An arginine stands on a helix of the target, with hydrophobic side chains and several glutamates as its neighbours in the binding site. Arginine offers a partner both a charged tip that donates hydrogen bonds and a long stem to lie against. The target is the glutathione S-transferase TCHQD of Arabidopsis thaliana, and the binder is a nanobody, numbered sequentially along its chain. Every complex described here is a computed model, and every binding outcome a prediction drawn from it.

Target sequence: MQLYHHPYSIDSQRVRLALEEKGIDYTSYHVNPITGKHMDPSFFRMNPNAKLPVFRNGSHIILDTIEIIEYLERIAEVSSGIEDATFNREVVEWMRKIREWESKLFTLAHIPDNRRLYVSKFLRMVVIARMAESPDLASAYHRKLREAYDTEDKLKDPGALRRSKDHLLRLLDEVETKLEGTTYLAGNEFSMADVMLIPVLARLSLLDLEEEYISSRKNLAEYWALVRRRPSYKKVIGRYFNGWRKYATLVKTWMFVRVRSLLRKY

Starting nanobody: QVQLQESGGGLVQPGGSLRLSCAASGFTFSDYAMSWVRQAPGEGREWVSSISSSGGSTYYADSVKGRFTIARDNVKNTLYLLMDSLKSDDTAVYYCARDYRYSGWYKPYFDSWGQGTQVTVSS

Structure prediction before any mutation:
């Protein structure tokens, strides 16, 4: 089983948490989306939406995060011989609800405009270069270019940003209320609903927003402390949030973007 | 309100072909796996085929594998079943069903159904 992902991608973290909690072995391939590596023609042929993660098991390629997680649920059931692995309706409803929140817009709104616009310009130039290099993929690259411009338009709309924040606040309030009665999101046992939520909380921690969004909610704060002690969290997220590893990733990514921009080699 | 409306059924000769459609409304179609289920006269309901929420994965009952093709168009919110090499045993009412899950290949959990469309295969 192969996973193409990035350690700081929310959906990548969701799939990796599921793999680790189920004890499923996989081969990890890092693809950094800020460098435009997800737009390379070989990767793009496999994944025309240029989204992370990409899961592969033989000839099976699965691109949707929740479809991947449901596939992993089946594999864990078959391997263990336990037929009581439950596709709980509440778990699926939580997963759907958590996925509806747009983390990309929220994240980009918390990055200084000059850095965001610089990276955005770099990525658009990469797409244009790939269109020229691979005419057979030009239509798909054109869609990605249009998506990039649409994202820039949403970032200029204060209403869209406010709606994203209000959506997150409503989600976290609903989670806070649920956690009053249960240890984990869909009950007293860890489930794939928690796998969907944990990377959201980790993103808030990464953006230095814990006090505003997490610490202000007693049950959520206790939950956040609890889930960070899990071995899966430490391996998938905690390892990459340590200061020197985070710093090294930032320096490497920024150097790559700067050098490629200066050389005009996209 | 969730609405599923099947169409495209009819009378065909053995070896013939039909295309069934199911128009979906009242929910986010791309968030749900979809299935075709059939019921022959005097029989229980039989699962025929399923497709994942993205359309990336398809599954077939052994009785129809190689003859039927399931597809979806998430822009038009429509589910399809292309039926080739039809046999008299394929005579049934065909239902469009929504699974509350995304993948559709594990134990179906149908929460909504259409009214069905009749397919009759006779010489």
């Amino acid at each position: 089983m192969q996973l193409y992902h990035h350690p700081y991608s929310i959906d990548s973290q969701r799939v990796r948490l599921a793999l680790e909690e189920k004890g499923i072995d996989y081969t990890s391939y890092h693809v950094n989306p800020i460098t435009g590596k997800h737009m390379d023609p070989s990767f793009f042929r496999m994944n025309p939406n240029a989204k992370l993660p990409v899961f592969r098991n033989g000839s099976h390629i699965i691109l949707d995060t929740i479809e991947i997680i449901e596939y992993l649920e089946r594999i864990a059931e078959v391997s263990s011989g336990i037929e009581d692995a439950t596709f709980n309706r509440e778990v699926v409803e939580w997963m759907r609800k958590i996925r509806e929140w747009e983390s990309k817009l929220f994240t980009l709104a918390h990055i200084p405009d000059n850095r965001r616009l610089y990276v955005s310009k770099f990525l658009r130039m990469v797409v244009i270069a790939r269109m020229a290099e691979s005419p057979d993929l030009a239509s798909a690259y054109h869609r990605k270019l249009r998506e990039a411009y649409d994202t820039e338009d949403k970032l200029k709309d204060p209403g869209a940003l406010r709606r994203s924040k209000d959506h997150l606040l409503r989600l976290l309030d609903e989670v806070e209320t649920k956690l009053e009665g249960t240890t984990y999101l869909a009950g007293n046992e860890f489930s794939m609903a928690d796998v969907m939520l944990i990377p959201v909380l980790a993103r808030l921690s990464l953006l230095d927003l814990e006090e505003e969004y997490i610490s202000s909610r007693k049950n959520l704060a206790e939950y956040w402390a609890l889930v960070r002690r899990r071995p899966s969290y430490k391996k998938v997220i905690g390892r990459y949030f340590n200061g020197w590893r985070k710093y090294a990733t930032l320096v490497k990514t920024w150097m790559f973007v700067r050098v490629r921009s200066l050389l005009r080699k996209y | 309100q969730v609405q599923l409306q099947e169409s495209g059924g009819g009378l065909v000769q053995p070896g013939g072909s039909l295309r069934l459609s199911c128009a979906a409304s009242g929910f986010t179609f791309s968030d749900y796996a979809m299935s075709w289920v059939r019921q022959a006269p005097g029989e229980g309901r039989e699962w025929v085929s399923s497709i994942s929420s993205s359309g990336g994965s398809t599954y077939y009952a052994d009785s129809v594998k190689g003859r039927f093709t399931i597809a979806r168009d998430n822009v038009k919110n429509t589910l399809y079943l292309l039926m080739d090499s039809l046999k008299s045993d394929d005579t049934a009412v065909y239902y469009c069903a929504r699974d509350y899950r995304y993948s559709g290949w594990y134990k179906p959990y149908f929460d909504s159904w259409g009214q069905g469309t009749q397919v009759t295969v006779s010489s």

The arginine is target Arg96, which meets the nanobody's CDR1 and CDR3 loops, while CDR2 faces target Glu67. Each round alters the parent sequence, meaning the best design so far.

## Round 1: Asp31 and Ser35

Asp31Ser and Ser35Asn alter CDR1. Binder Asp31 rests against target Arg96, near the like charge of target Glu100, while Ser35 has no steady contact. For predicted binding, the pair is inconsequential, and neither change is kept.

Ser31 adds a backbone hydrogen bond to Arg96, but binder Asp111 loses its salt bridge to target Arg89.

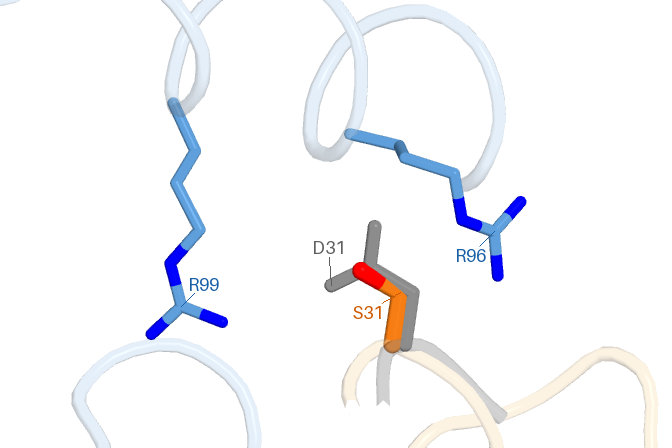
Asp31Ser beside target Arg96 and Arg99, with the old side chain gray, the new one orange and target residues blue. Only one of the repeated predictions is pictured each time, with dashes for its possible hydrogen bonds; the discussion ignores those that don't recur across predictions.

## Round 2: Asp31 alone

Asp31Ser now removes the same acid from beside target Arg96, unaccompanied. Variant and parent sequence are predicted to bind about equally, so the parent stays.

The backbone hydrogen bond appears again, this time with no loss elsewhere. Evidently, gaining that bond and removing the charge near target Glu100 count for little here.

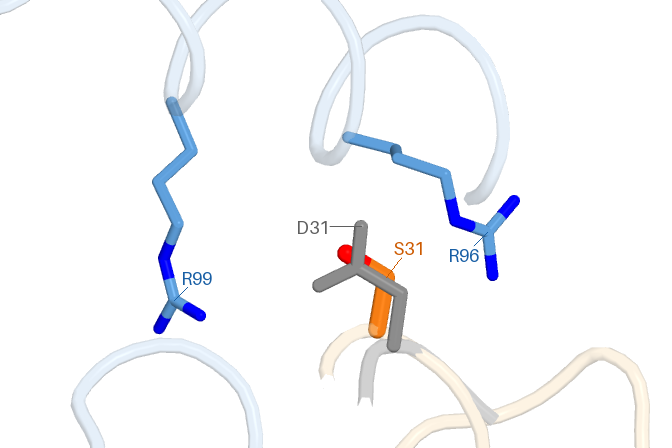
Asp31Ser with target Arg96 and Arg99.

## Round 3: Ser53 and the middle of CDR3

Ser53Lys comes with Arg101His, Tyr102Arg and Ser103Asn. In the parent sequence, Ser53 hydrogen-bonds to target Glu67, Arg101 touches target Phe87, and Tyr102 lies against target Ile66 and Arg96. Both Tyr102 and Ser103 bond to target Glu70. Modelled engagement of the target wanes sharply, and the set is dropped.

The variant has no reliable pose. Losing an aromatic ring and closely fitted serines probably outweighs any attraction between the new positive charges and the target's glutamates, though no single change can be blamed.

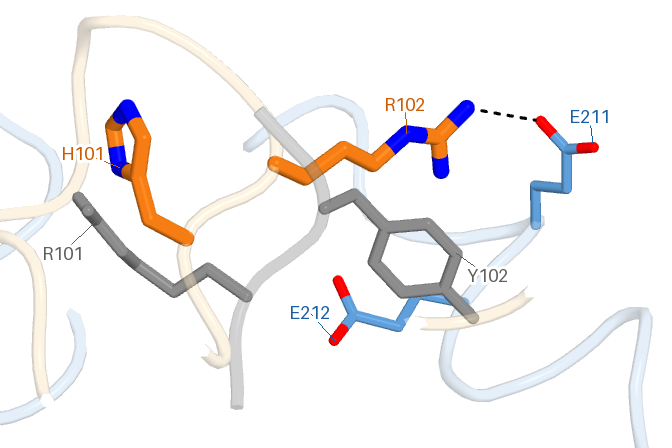
Tyr102Arg and Arg101His, with the old binder laid onto the new pose and target Glu211 and Glu212 drawn.

## Round 4: Ser52, Tyr102 and Ser103

Ser52Asn replaces another hydrogen-bond partner of target Glu67, while Tyr102Ser and Ser103His replace the pair that holds target Glu70. For predicted binding, the combination is very harmful, and it is discarded.

Again the binder cannot be placed with confidence. This round and the previous one both alter binder positions 102 and 103 and a CDR2 serine, suggesting that at least part of that group anchors the interface.

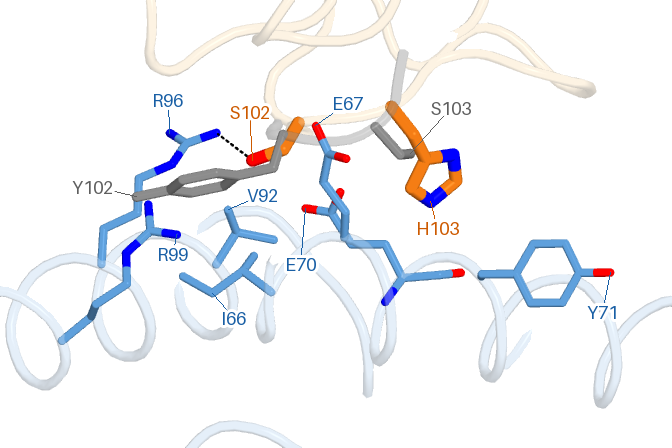
Tyr102Ser and Ser103His among target Ile66, Glu67, Glu70 and Arg96.

## Round 5: CDR1 with Tyr100 and Gly104

The changes are Asp31Thr, Ser35Asn, Tyr100Trp and Gly104Ser. Binder Asp31 touches target Arg96, and Tyr100 lies on target Arg89 and Val92, with a backbone bond to Arg96. Ser35 and Gly104 make no lasting contact. The variant is predicted to bind tighter and becomes the parent sequence.

Trp100 keeps the tyrosine's contacts and extends to target Asn88, while Thr31 bonds to Arg96 through both backbone and side chain. Binder Tyr102 gives up its bond to Arg96, and Tyr109 leaves target Phe87. The broader ring and the threonine hydroxyl are plausible contributors, but neither is tested alone.

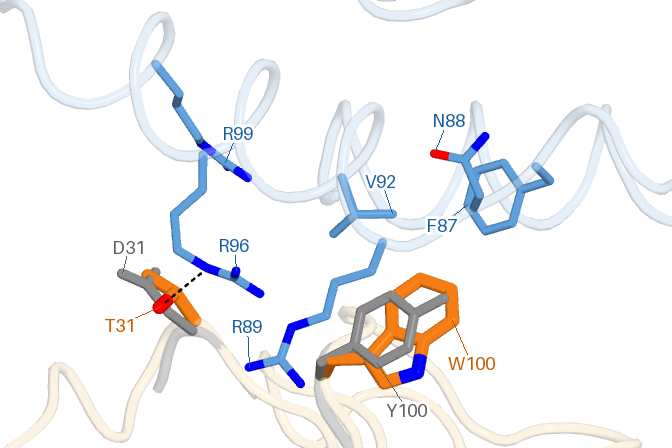
Tyr100Trp and Asp31Thr with target Asn88, Arg89, Val92 and Arg96.

## Round 6: A position in each loop

Thr31Trp and Ser53Tyr replace small residues bonded to target Arg96 and Glu67, respectively, and Trp105Tyr replaces a ring resting on target Arg74. Predicted engagement falls steeply, and the parent sequence is retained.

No trustworthy pose emerges. A reasonable inference is that a bulky ring at 31, 53 or both cannot fit where a short hydroxyl side chain approaches the target closely.

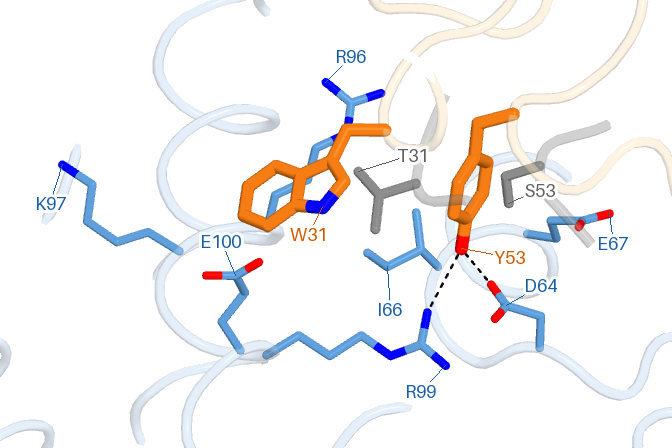
Thr31Trp and Ser53Tyr with target Glu67, Arg96 and Glu100.

## Round 7: Trp105 alone

Trp105Tyr by itself exchanges the CDR3 ring that leans on target Arg74. For computed binding, the change makes little difference and is not kept.

Tyr105 touches target Glu70, Tyr71 and Arg74 and forms hydrogen bonds with His60 and Arg74, while binder Thr31 loses its packing against Arg96. More contacts need not mean a better design. The result also points to positions 31 and 53 as the likelier trouble in round 6.

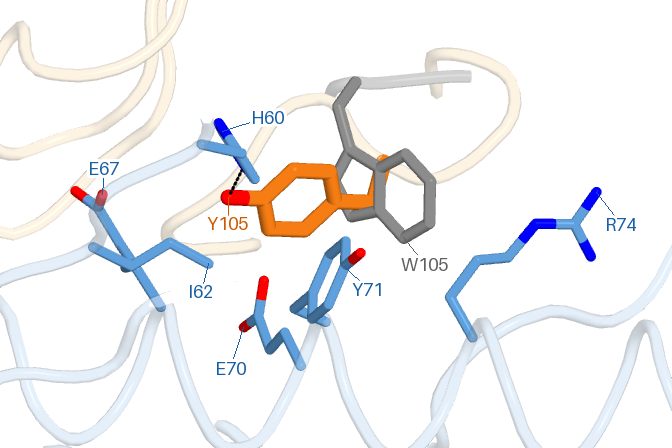
Trp105Tyr with target His60, Glu70, Tyr71 and Arg74.

## Round 8: Thr31, Tyr106 and Tyr109

Thr31Ser joins Tyr106Trp and Tyr109Asp. Binder Thr31 bonds to target Arg96, Tyr106 touches and bonds to target Arg74, and Tyr109 now has no stable partner. The variant is predicted to bind far tighter than the parent sequence and replaces it.

Asp109 forms a salt bridge with target Arg89, and the close approach of binder Arg98 to that like charge disappears. Trp106 still lies on Arg74 and Ser31 on Arg96, each without the former side-chain hydrogen bond. Better charge pairing is an attractive explanation, although the larger ring may also matter and the three changes share the credit.

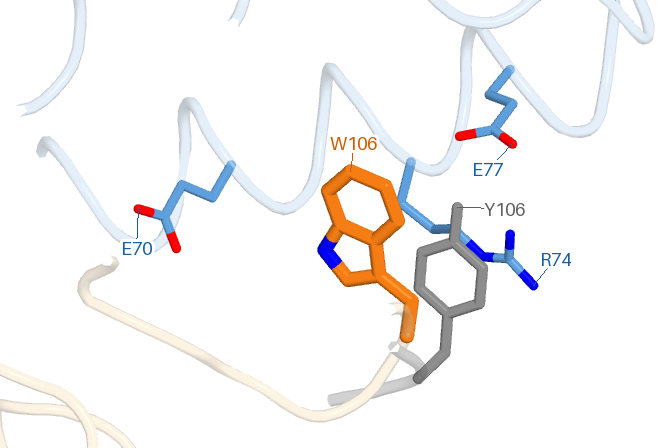
Tyr106Trp with target Glu70, Arg74 and Glu77.

## Round 9: Ser57, Trp105 and Asp109

Ser57Thr alters a CDR2 residue that grazes target Glu67, Trp105Tyr the ring on target Arg74, and Asp109Tyr the partner of target Arg89. Modelled engagement persists essentially unchanged, and the parent sequence stands.

The salt bridge is lost, and binder Arg98 again sits near Arg89. Meanwhile Tyr105 spreads onto target Glu70 and Tyr71, and binder Ser103 gains a bond to Glu70. Either these gains compensate, or the bridge matters less than round 8 suggests.

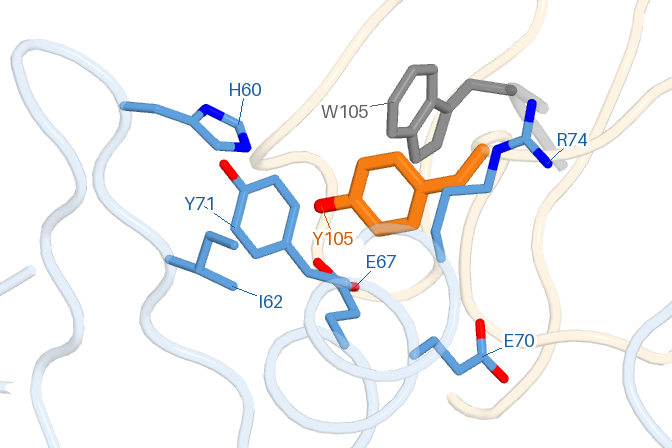
Trp105Tyr with target Glu70, Tyr71 and Arg74.

## Round 10: Two CDR3 rings

Tyr102Phe is paired with Trp105Tyr. Binder Tyr102 sits against target Ile66, Val92 and Arg96, and Trp105 against target Arg74. For predicted binding, the pair is slightly beneficial, and both changes are carried forward.

Phe102 keeps its backbone bond to target Glu70 and also reaches Arg99, while Tyr105 adds contact with Glu70 and Tyr71. Binder Thr28 and Ser103 gain bonds to target Glu100 and Glu70, respectively. Since Trp105Tyr alone is neutral in an earlier parent, the small gain may reflect phenylalanine's fit among hydrophobic side chains and arginine stems.

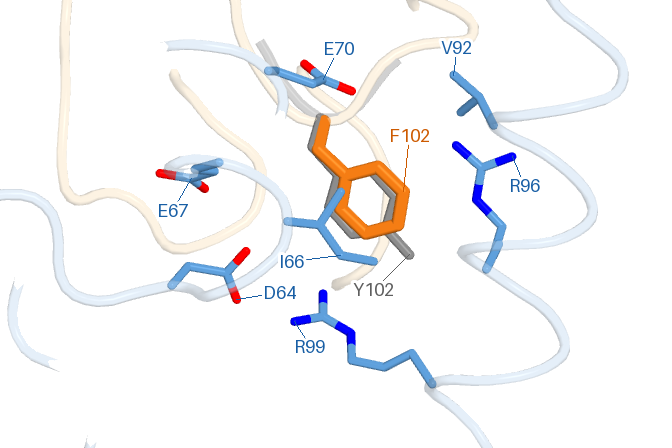
Tyr102Phe with target Ile66, Val92, Arg96 and Arg99.

## Round 11: Ser50, Phe102 and Asp109

Ser50Thr alters a residue with no steady target contact, Phe102Tyr the ring that reaches target Arg99, and Asp109Tyr the acid paired with target Arg89. The variant is expected to bind far more weakly than the parent sequence and is set aside.

Tyr102 no longer reaches Arg99, Tyr109 only brushes Arg89, and binder Arg98 is back near that positive charge. Poorer charge pairing may contribute, but Asp109Tyr is tolerated in round 9, so the contacts do not fully explain so large a loss. Thr50, still off the interface, could act indirectly.

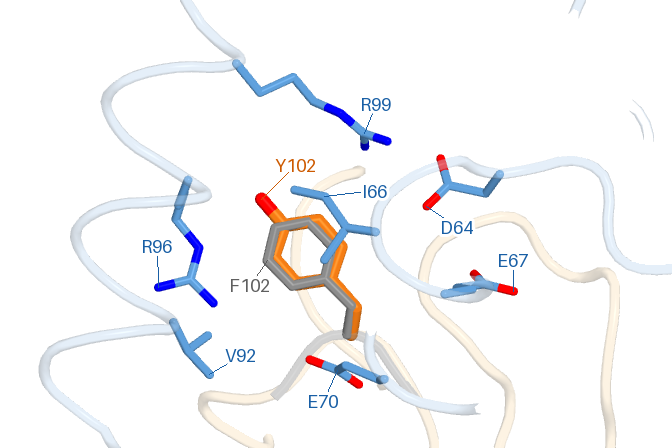
Phe102Tyr with target Ile66, Val92, Arg96 and Arg99.

## Round 12: Phe102, Ser104 and Asp109

Phe102Tyr returns with Ser104Asn and Asp109Glu. Binder Phe102 occupies the patch around target Val92, Ser104 has no regular partner, and Asp109 pairs with target Arg89. Predicted engagement holds steady, and none of the changes is adopted.

Glu109 preserves the salt bridge, Asn104 stays clear of the target, and Tyr102 again loses target Arg99. Restoring the hydroxyl at 102 therefore seems insufficient to explain round 11.

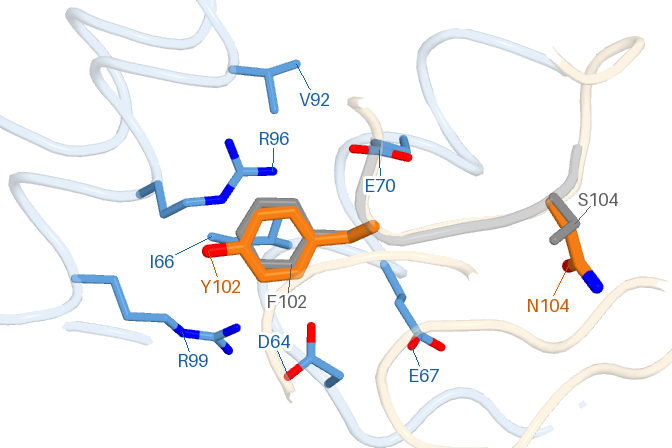
Phe102Tyr and Ser104Asn with target Ile66, Glu70, Arg96 and Arg99.

## Round 13: Ser57, Ser104 and Asp109

Ser57Thr, Ser104Asn and Asp109Glu each enlarge a side chain modestly. Binder Ser57 skims target His60, Ser104 is unengaged, and Asp109 bridges to target Arg89. For modelled binding, the set is inconsequential, leaving the parent sequence in place.

Thr57 and Asn104 behave like their predecessors, while Glu109 makes only marginal contact with Arg89. A firm salt bridge from this position is apparently dispensable, at least with an acid still nearby.

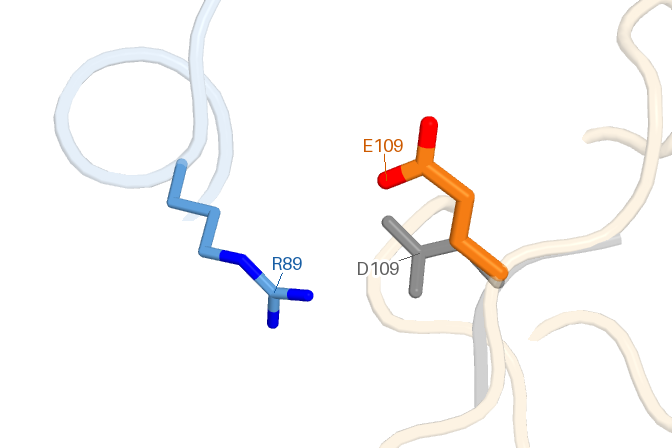
Asp109Glu with target Arg89.

## Round 14: Ser57 alone

Ser57Thr adds a methyl group to the residue at the edge of target His60. Variant and parent sequence are predicted to bind alike, and the change is not kept.

Thr57 remains peripheral, which probably explains the indifference. Target Arg89 switches its salt bridge from binder Asp109 to Asp111, suggesting that either acid can serve.

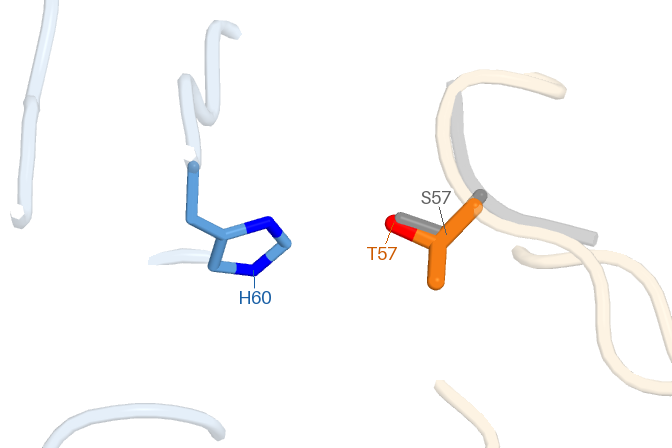
Ser57Thr with target His60.

## The resulting design

The best design is that of round 10, predicted to bind far better than the starting nanobody. It carries Asp31Ser, Ser35Asn, Tyr100Trp, Tyr102Phe, Gly104Ser, Trp105Tyr, Tyr106Trp and Tyr109Asp, and its interface is modelled with confidence.

Final nanobody: QVQLQESGGGLVQPGGSLRLSCAASGFTFSSYAMNWVRQAPGEGREWVSSISSSGGSTYYADSVKGRFTIARDNVKNTLYLLMDSLKSDDTAVYYCARDWRFSSYWKPDFDSWGQGTQVTVSS

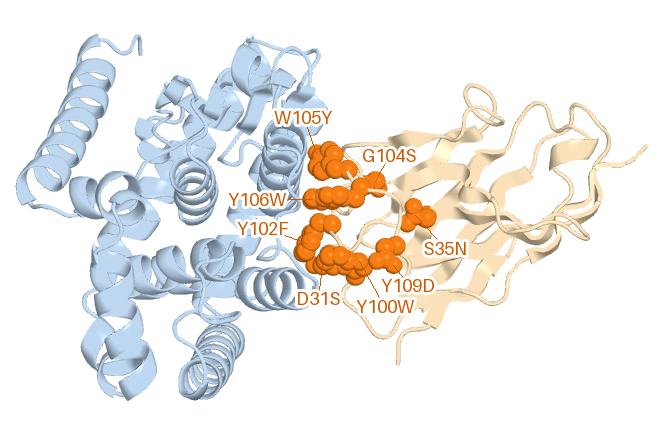
The whole final complex, with the target pale blue, the binder pale orange and side chains that differ from the start as orange spheres.

## What the target asks of a binder

The predictions favor an aromatic CDR3 laid across the target's helices. Binder Trp100 covers target Asn88, Arg89 and Val92, and Phe102 lies among target Ile66, Val92, Arg96 and Arg99, where tyrosine can also serve. Tyrosine or tryptophan at 105 meets target Arg74, as does Trp106, which also bonds to target Glu77. An acid at binder position 109 suits target Arg89, though its value depends on the surrounding sequence.

They also favor small hydroxyl side chains at the close approaches: binder serines 52 to 54 around target Glu67, Ser103 at target Glu70, and serine or threonine at 31 beside target Arg96. Conservative changes at binder positions 57 and 104 offer no predicted gain.

The changes to avoid, all inferred from combinations, are enlarging the serines that bond to the glutamates, placing a bulky ring at 31, removing the ring at 102, and giving up the acid at 109 together with changes at 50 and 102.